# Designing a nanobody against replication factor A protein 3

Target, replication factor A protein 3 from Pezizomycotina: MADQTPRINAPLLEQFTHQTVRILGKVTQLRGEQATIDASGNINLHLNRDSHLTLNNAVEVIGKVNQDLSVRVLSSTDFGSNIDFTAADAVVDVTHRYKEIFYGED

Starting nanobody, numbered sequentially along the chain: QVQLVESGGGSVQAGGSLRLSCAASGQTEGIAFMGWFRQAPGKEREGVAALDLIFLDTYYADSVKGRFTVSLDNAKNTVYLQMNSLKPEDTALYYCAAWRYTGSGSDRPSTTLYWGQGTQVTVSA

Predicted complex (target, then binder):
Amino acid sequence: MADQTPRINAPLLEQFTHQTVRILGKVTQLRGEQATIDASGNINLHLNRDSHLTLNNAVEVIGKVNQDLSVRVLSSTDFGSNIDFTAADAVVDVTHRYKEIFYGED
Amino acid sequence: QVQLVESGGGSVQAGGSLRLSCAASGQTEGIAFMGWFRQAPGKEREGVAALDLIFLDTYYADSVKGRFTVSLDNAKNTVYLQMNSLKPEDTALYYCAAWRYTGSGSDRPSTTLYWGQGTQVTVSA
């Protein structure tokens, strides 16, 4: 059996501290090994050496939520510039409203 | 409004296979998820499998993992449930469900859940 890494956005960060999550967001700032994405709110990212983000593109990050609500990136995937973020938010909303179906206890 | 029509149910012996279909029609452009639920007599409805239509992630109940596969024919707005290695405990009325989102103007999308009428699956020992 495989547990899905939960998909979240900025409003859910507080509920997922110290957990590994998936976040789709638009890259709004890049500075060295730090970045900001907009995923229904700003999320600060601590990048690793393999992270290759593109300003103004959508990116999916898999990362661990820190206590200060920043995210330490484990991996990233560029999704380009043609992403429907309203649909992405709907996916997040449904999966967390129906956690017992989508994310299971076991 | 969204209409969901299930088909493919029937009777089969244990170890057999069935493929369920659920065709969506109406205002389908806002559907973010489609999935399958089931209800056996005297039990509560439970989730079986689902597929998000945005990222194409799939979700399965532990009891069906490795035996059931959910898939999508996007051109037909149709989701399928391939059920292999069927067991008598899989006997149930199977319902298709769809979640349609609306409105980018709110702080978060509003979603509406739609149900099909169900298709019976019976697995005999």

The structures and outcomes described here are a model's predictions, and none has been measured.

1. The CDR2 mutations I54->F and F55->Y improved predicted binding, and this design became the template for further mutation. The larger F54 kept target A87 and exchanged V91 for L24, I83 and A88, while binder Y55 stayed against target R7, L24, F79 and V91. Fuller coverage of this mostly hydrophobic patch probably helped, although neither mutation was tested alone.

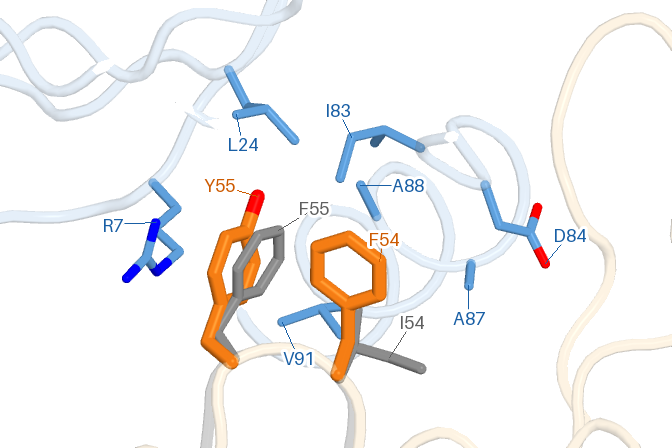
I54->F and F55->Y near target R7, L24, I83 and A88, with old side chains gray, new ones orange and target residues blue. The close-ups each come from a single predicted structure, whose polar contacts are dashed; the text counts only contacts that most of the models share.

2. With A32->V in CDR1, the nanobody was more likely to bind, by the model. Alanine had only grazed target A90 and V91, whereas valine rested against A87 and A90. Its two extra methyl groups plausibly filled a gap beside the target helix. V32 joined the template.

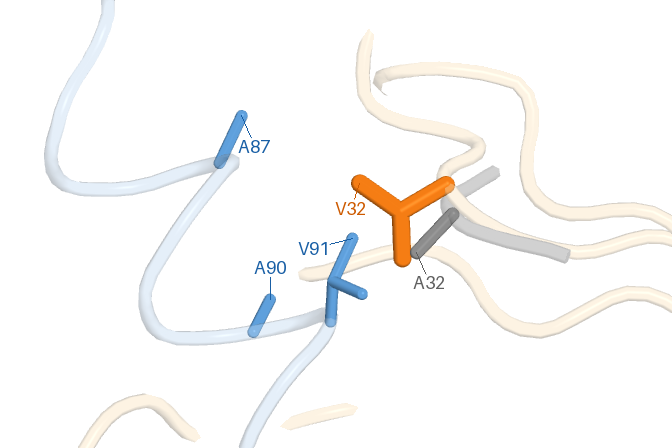
A32->V beside target A87, A90 and V91.

3. D52->S and Y55->E, both in CDR2, were predicted to be severely damaging and were dropped. Serine kept little of the aspartate's contact with target V91. Glutamate formed a salt bridge with target R7 but gave up L24, F79 and V91, suggesting that a charge pair could not replace the lost packing.

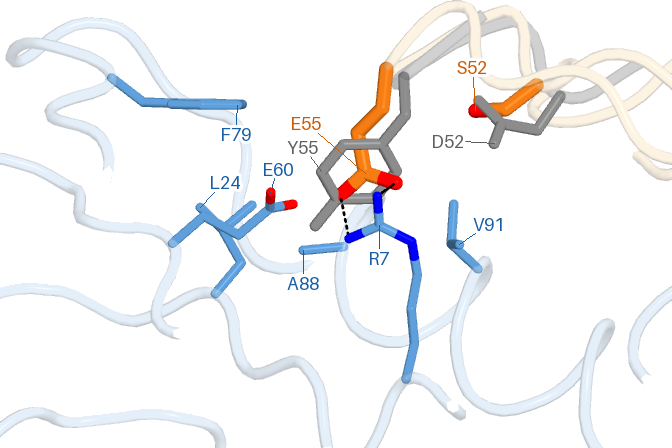
D52->S and Y55->E with target R7, L24, F79 and V91.

4. After D57->W in CDR2 and W99->K in CDR3, predicted binding was far weaker. In the template, which was kept, D57 paired with target R7 and R22, and W99 lay against target V94 and Y98. The model could not place the mutant reliably, so blaming the loss of these interactions is only an inference.

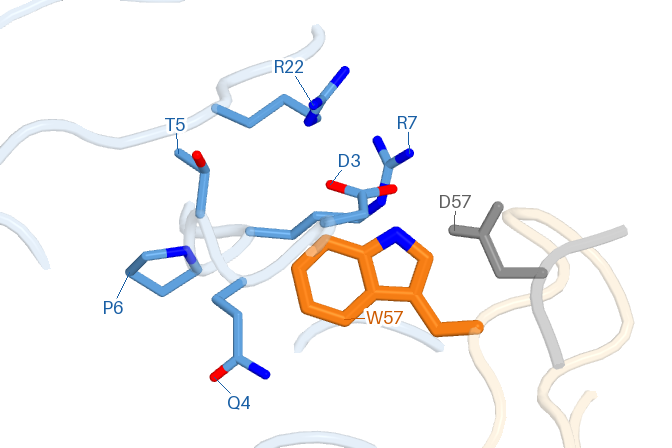
D57->W near target Q4, R7 and R22.

5. F54->Y in CDR2 and W99->Y in CDR3 greatly reduced predicted binding and were discarded. Y54 gained a hydrogen bond to the backbone of target D84 but left L24; Y99 gained one to target D93 but left Y98. Binder V32, F33 and T111 also lost contacts along the helix. The new polar bonds apparently did not repay this loss of packing.

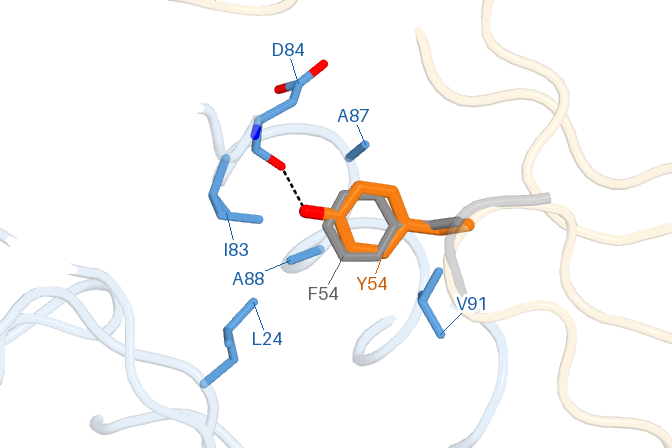
F54->Y among target L24, D84, A87 and A88.

6. T111->V in CDR3 was predicted to be tolerated, with no gain to change the template. Valine, which has a methyl in place of threonine's hydroxyl, stayed on target V94 but lost the hydrogen bond to R97. Binder P109 also left target D89 and A90. These interactions seemed dispensable.

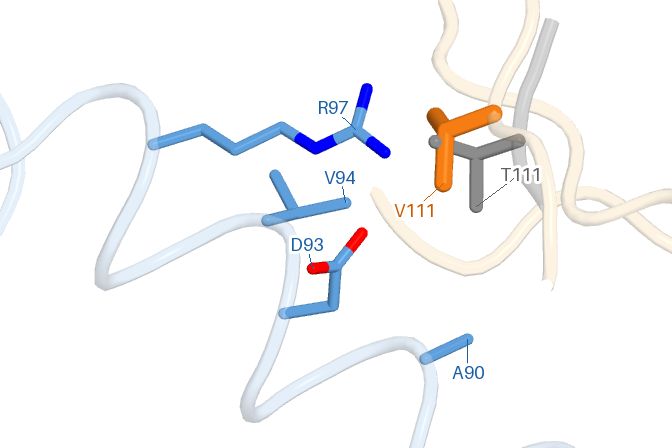
T111->V beside target V94 and R97.

7. The design carrying V32->L in CDR1 and Y101->N in CDR3 was expected to be a weaker binder and was set aside. Both residues kept target A90 but lost A87, and N101 lost target T86 as well. Leucine may have fitted less snugly than valine, or asparagine may have been too small to cover the helix as the ring had.

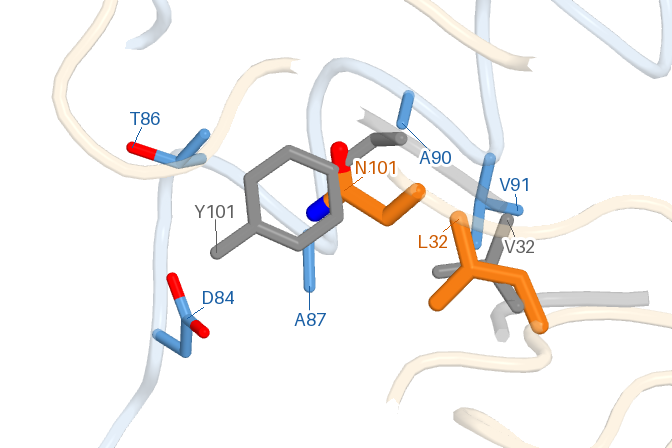
V32->L and Y101->N near target T86, A87 and A90.

8. Y55->K in CDR2 and G103->H in CDR3 made the nanobody far less likely to bind, by the model, and neither was kept. Lysine reached target E60 for a salt bridge, but abandoned L24 and V91 and brought its positive charge close to R7. Repulsion and lost packing were the likely costs. H103 only brushed target T86, though replacing a flexible glycine could also have mattered.

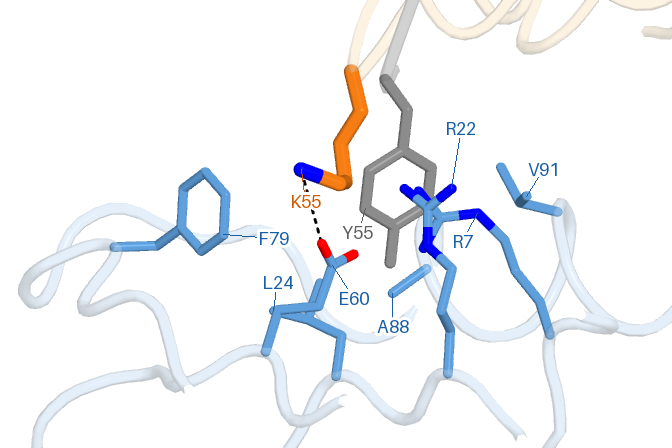
Y55->K among target R7, L24, E60 and F79.

9. With F33->Q in CDR1 and P109->G in CDR3, predicted binding was reduced, and the template stood. Phenylalanine had spanned target V91, V94, T95 and F102, whereas glutamine met only V94. Glycine lost proline's contacts with target D89 and A90. A polar amide probably suited this hydrophobic surface poorly, and glycine may have loosened the loop.

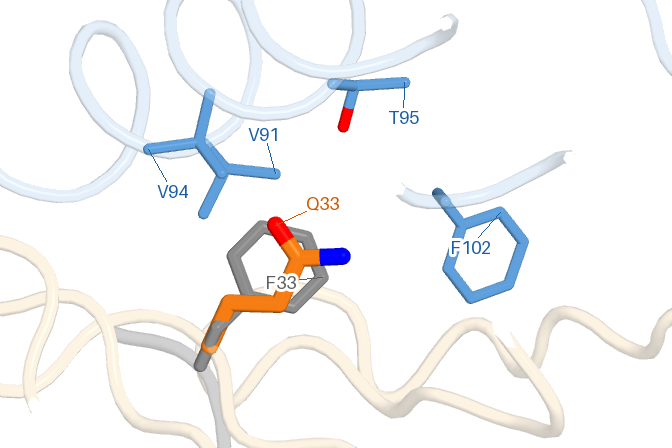
F33->Q facing target V91, V94, T95 and F102.

10. P109->H in CDR3 left predicted binding essentially unchanged and was not adopted. Histidine traded proline's packing against target D89 and A90 for glancing contact with D93 and R97. Elsewhere, binder T58 and K65 gained hydrogen bonds to target Q4 and M1, respectively. Either proline contributed little or these bonds offset its loss.

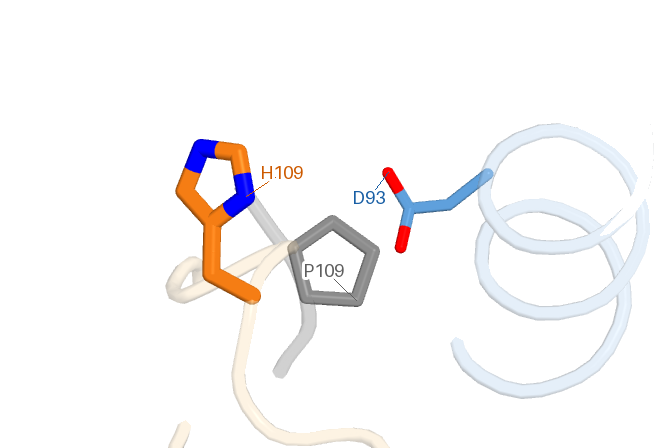
P109->H near target D93, with the old binder overlaid on the new pose.

11. F54->L in CDR2 and T111->L in CDR3 gave weaker predicted binding and were rejected. L54 held target A87 and A88 but no longer reached L24. L111 lay against target V94 and R97 without threonine's hydrogen bond. Losing that bond had been harmless in step 6, which pointed toward the missing ring at 54 or the extra bulk at 111.

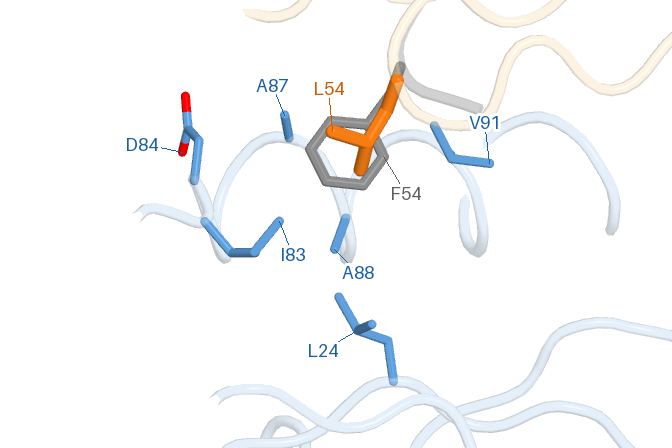
F54->L near target L24, A87 and A88.

12. D52->M in CDR2 was predicted to be highly damaging and was left out. Methionine kept the contact with target V91 and extended to R7, while binder D57 lost its salt bridge to target R22. Although D52 had formed no salt bridge itself, its short, acidic side chain may have supported the neighboring charge network.

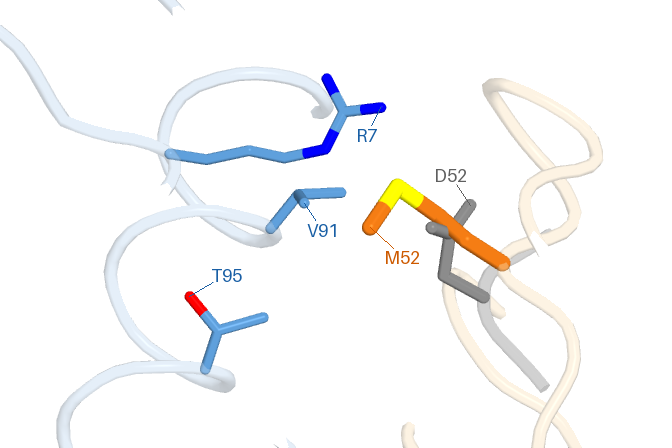
D52->M with target R7, V91 and T95.

13. Combining Y55->D in CDR2 with T111->K in CDR3 gave what was expected to be a much weaker binder, so the template was retained. No dependable bound structure emerged to explain this. Aspartate removed the ring that had covered target L24, F79 and V91, and lysine might have been repelled by target R97.

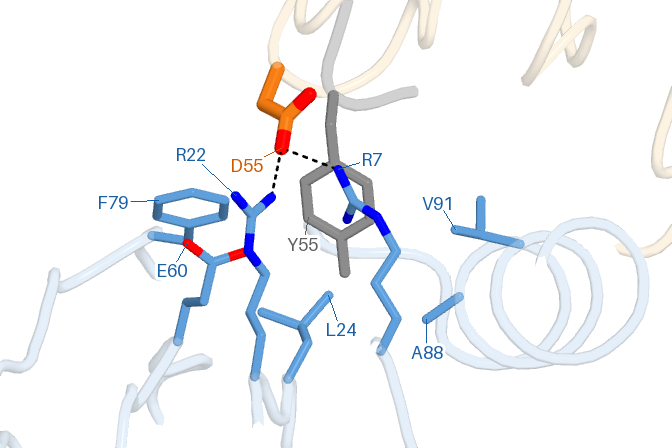
Y55->D near target R7, L24, F79 and V91.

14. F33->I in CDR1 and T111->V in CDR3 were predicted to be advantageous, and both entered the template. Isoleucine kept target V94 and F102 while releasing V91 and T95; valine stayed on target V94 and replaced the hydrogen bond to R97 with packing. Since T111->V alone had been neutral, the gain probably came from I33 or from the combination. The contacts did not explain it, though a compact hydrophobic side chain may have fitted more easily.

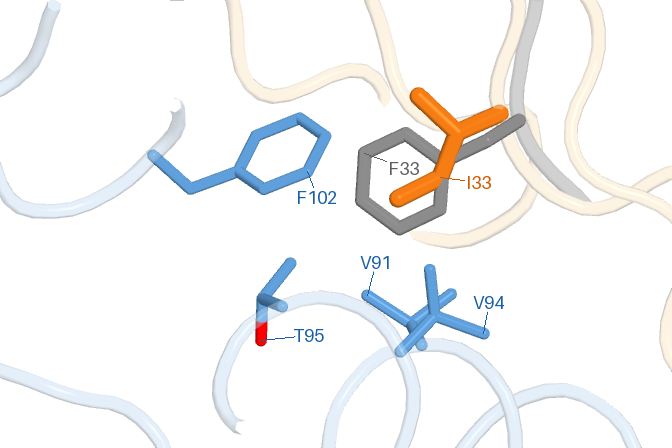
F33->I facing target V91, V94, T95 and F102.

15. After D57->E in CDR2 and W99->F in CDR3, predicted binding was about the same, and the template did not change. Glutamate preserved the salt bridges to target R7 and R22. Phenylalanine kept target V94 and Y98, though not F102. In contrast to step 4, both mutations conserved the original chemistry, which probably explained the tolerance.

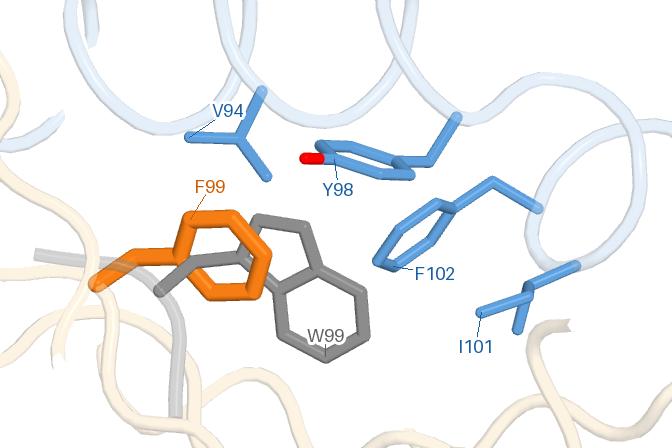
W99->F beside target V94, Y98 and F102.

16. F54->L alone, in CDR2, reduced predicted binding and was not carried forward. Leucine kept target A87 and A88 and gained V91, but lost L24, I83 and D84. This step isolated a mutation from step 11 and suggested that being hydrophobic was not enough here: the ring's reach mattered too.

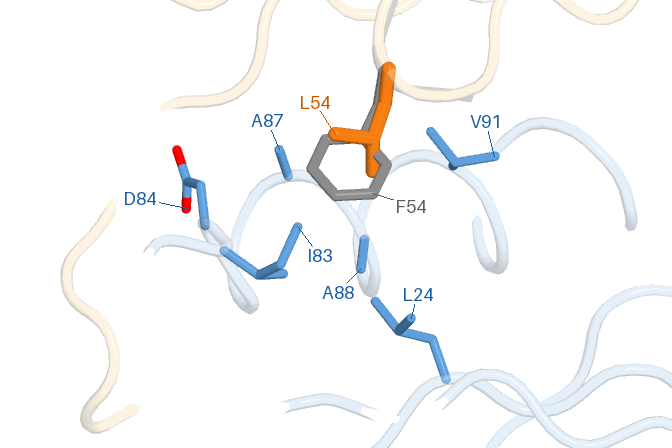
F54->L among target L24, I83, D84 and V91.

17. With the CDR2 mutations D52->I and D57->L, the design was less likely to bind, by the model, and was dropped. Isoleucine kept target V91 and added F102, which binder W99 then lost. Leucine could not reproduce the salt bridges to target R7 and R22 and scarcely met R7. Added hydrophobic contact seemed a poor exchange for negative charge beside these arginines.

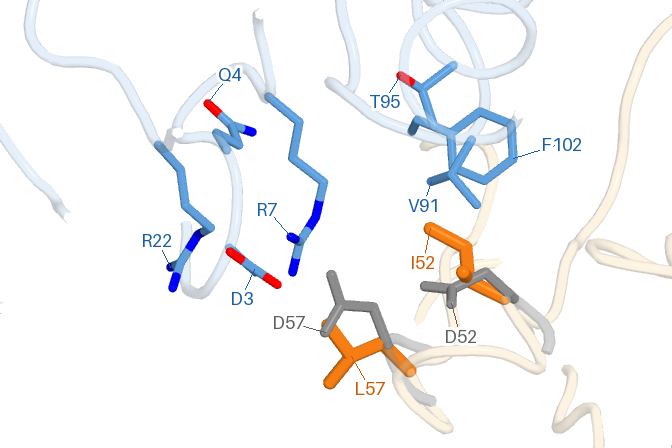
D52->I and D57->L near target R7, R22, V91 and F102.

18. T58->L and Y59->F in CDR2 were predicted to be tolerated but brought no advantage, so neither was retained. Position 58, previously without a stable contact, made a backbone hydrogen bond to target Q4. F59 kept target F102 and added M1 and Q4. Contacts with this possibly flexible end of the target appeared to be worth little.

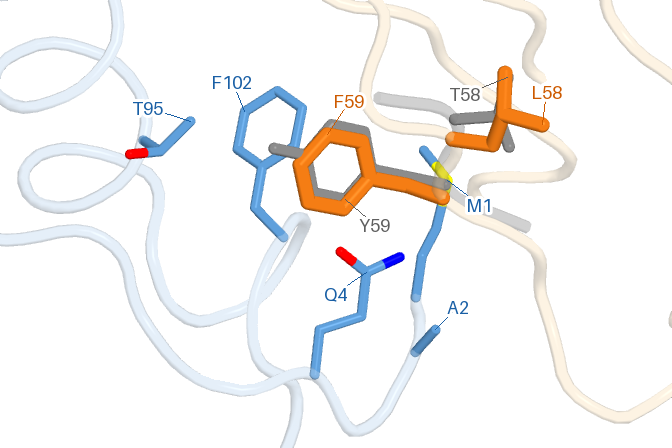
T58->L and Y59->F with target M1, Q4 and F102.

19. W99->M in CDR3 left predicted binding about unchanged, and the template stayed. Methionine met target V94, Y98 and F102 just as tryptophan had, while nearby binder residues both gained and lost contacts. A flexible nonpolar chain could apparently stand in for the aromatic ring.

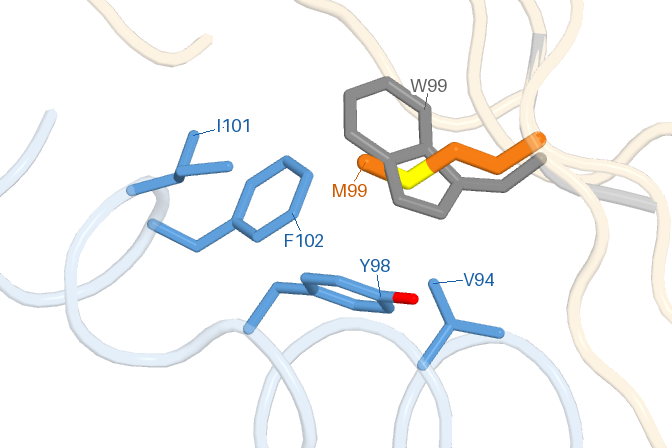
W99->M beside target V94, Y98 and F102.

The best design came from step 14. It carried A32->V, F33->I, I54->F, F55->Y and T111->V, and was expected to be a much stronger binder than the starting nanobody.

Final sequence: QVQLVESGGGSVQAGGSLRLSCAASGQTEGIVIMGWFRQAPGKEREGVAALDLFYLDTYYADSVKGRFTVSLDNAKNTVYLQMNSLKPEDTALYYCAAWRYTGSGSDRPSVTLYWGQGTQVTVSA

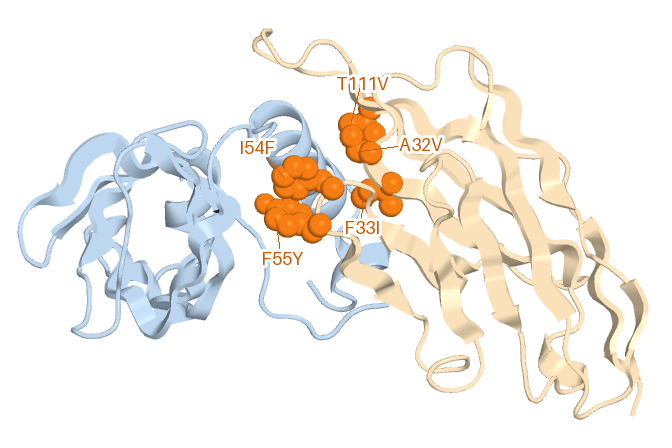
The final complex, with the target pale blue, the binder pale orange and side chains that differ from the start as orange spheres.

For this target, the predictions favor well-fitted hydrophobic packing beside an acidic contact with its arginines. In the binder's CDR2, they favor phenylalanine at 54 and tyrosine at 55, together covering target L24, F79, I83, A88 and V91. They also favor aspartate at 52 and either aspartate or glutamate at 57, the position that pairs with target R7 and R22.

Along the target's helical surface from A87 to F102, the model prefers compact, branched binder residues in CDR1, valine at 32 and isoleucine at 33, with tyrosine probably worth keeping at 101. Position 99 appears to need a sizable nonpolar side chain that reaches target Y98, such as tryptophan, phenylalanine or methionine. Position 111 accepts threonine or valine, and 58, 59 and 109 allow some variation.

The predictions argue against leucine at binder position 54 and against replacing D52. With less certainty, because these mutations came in pairs, they also disfavor a charge at 55, loss of the acid at 57, added polarity at 33, 54 or 99, and a long side chain at 111. A new hydrogen bond or salt bridge is not expected to help if it costs the central hydrophobic packing.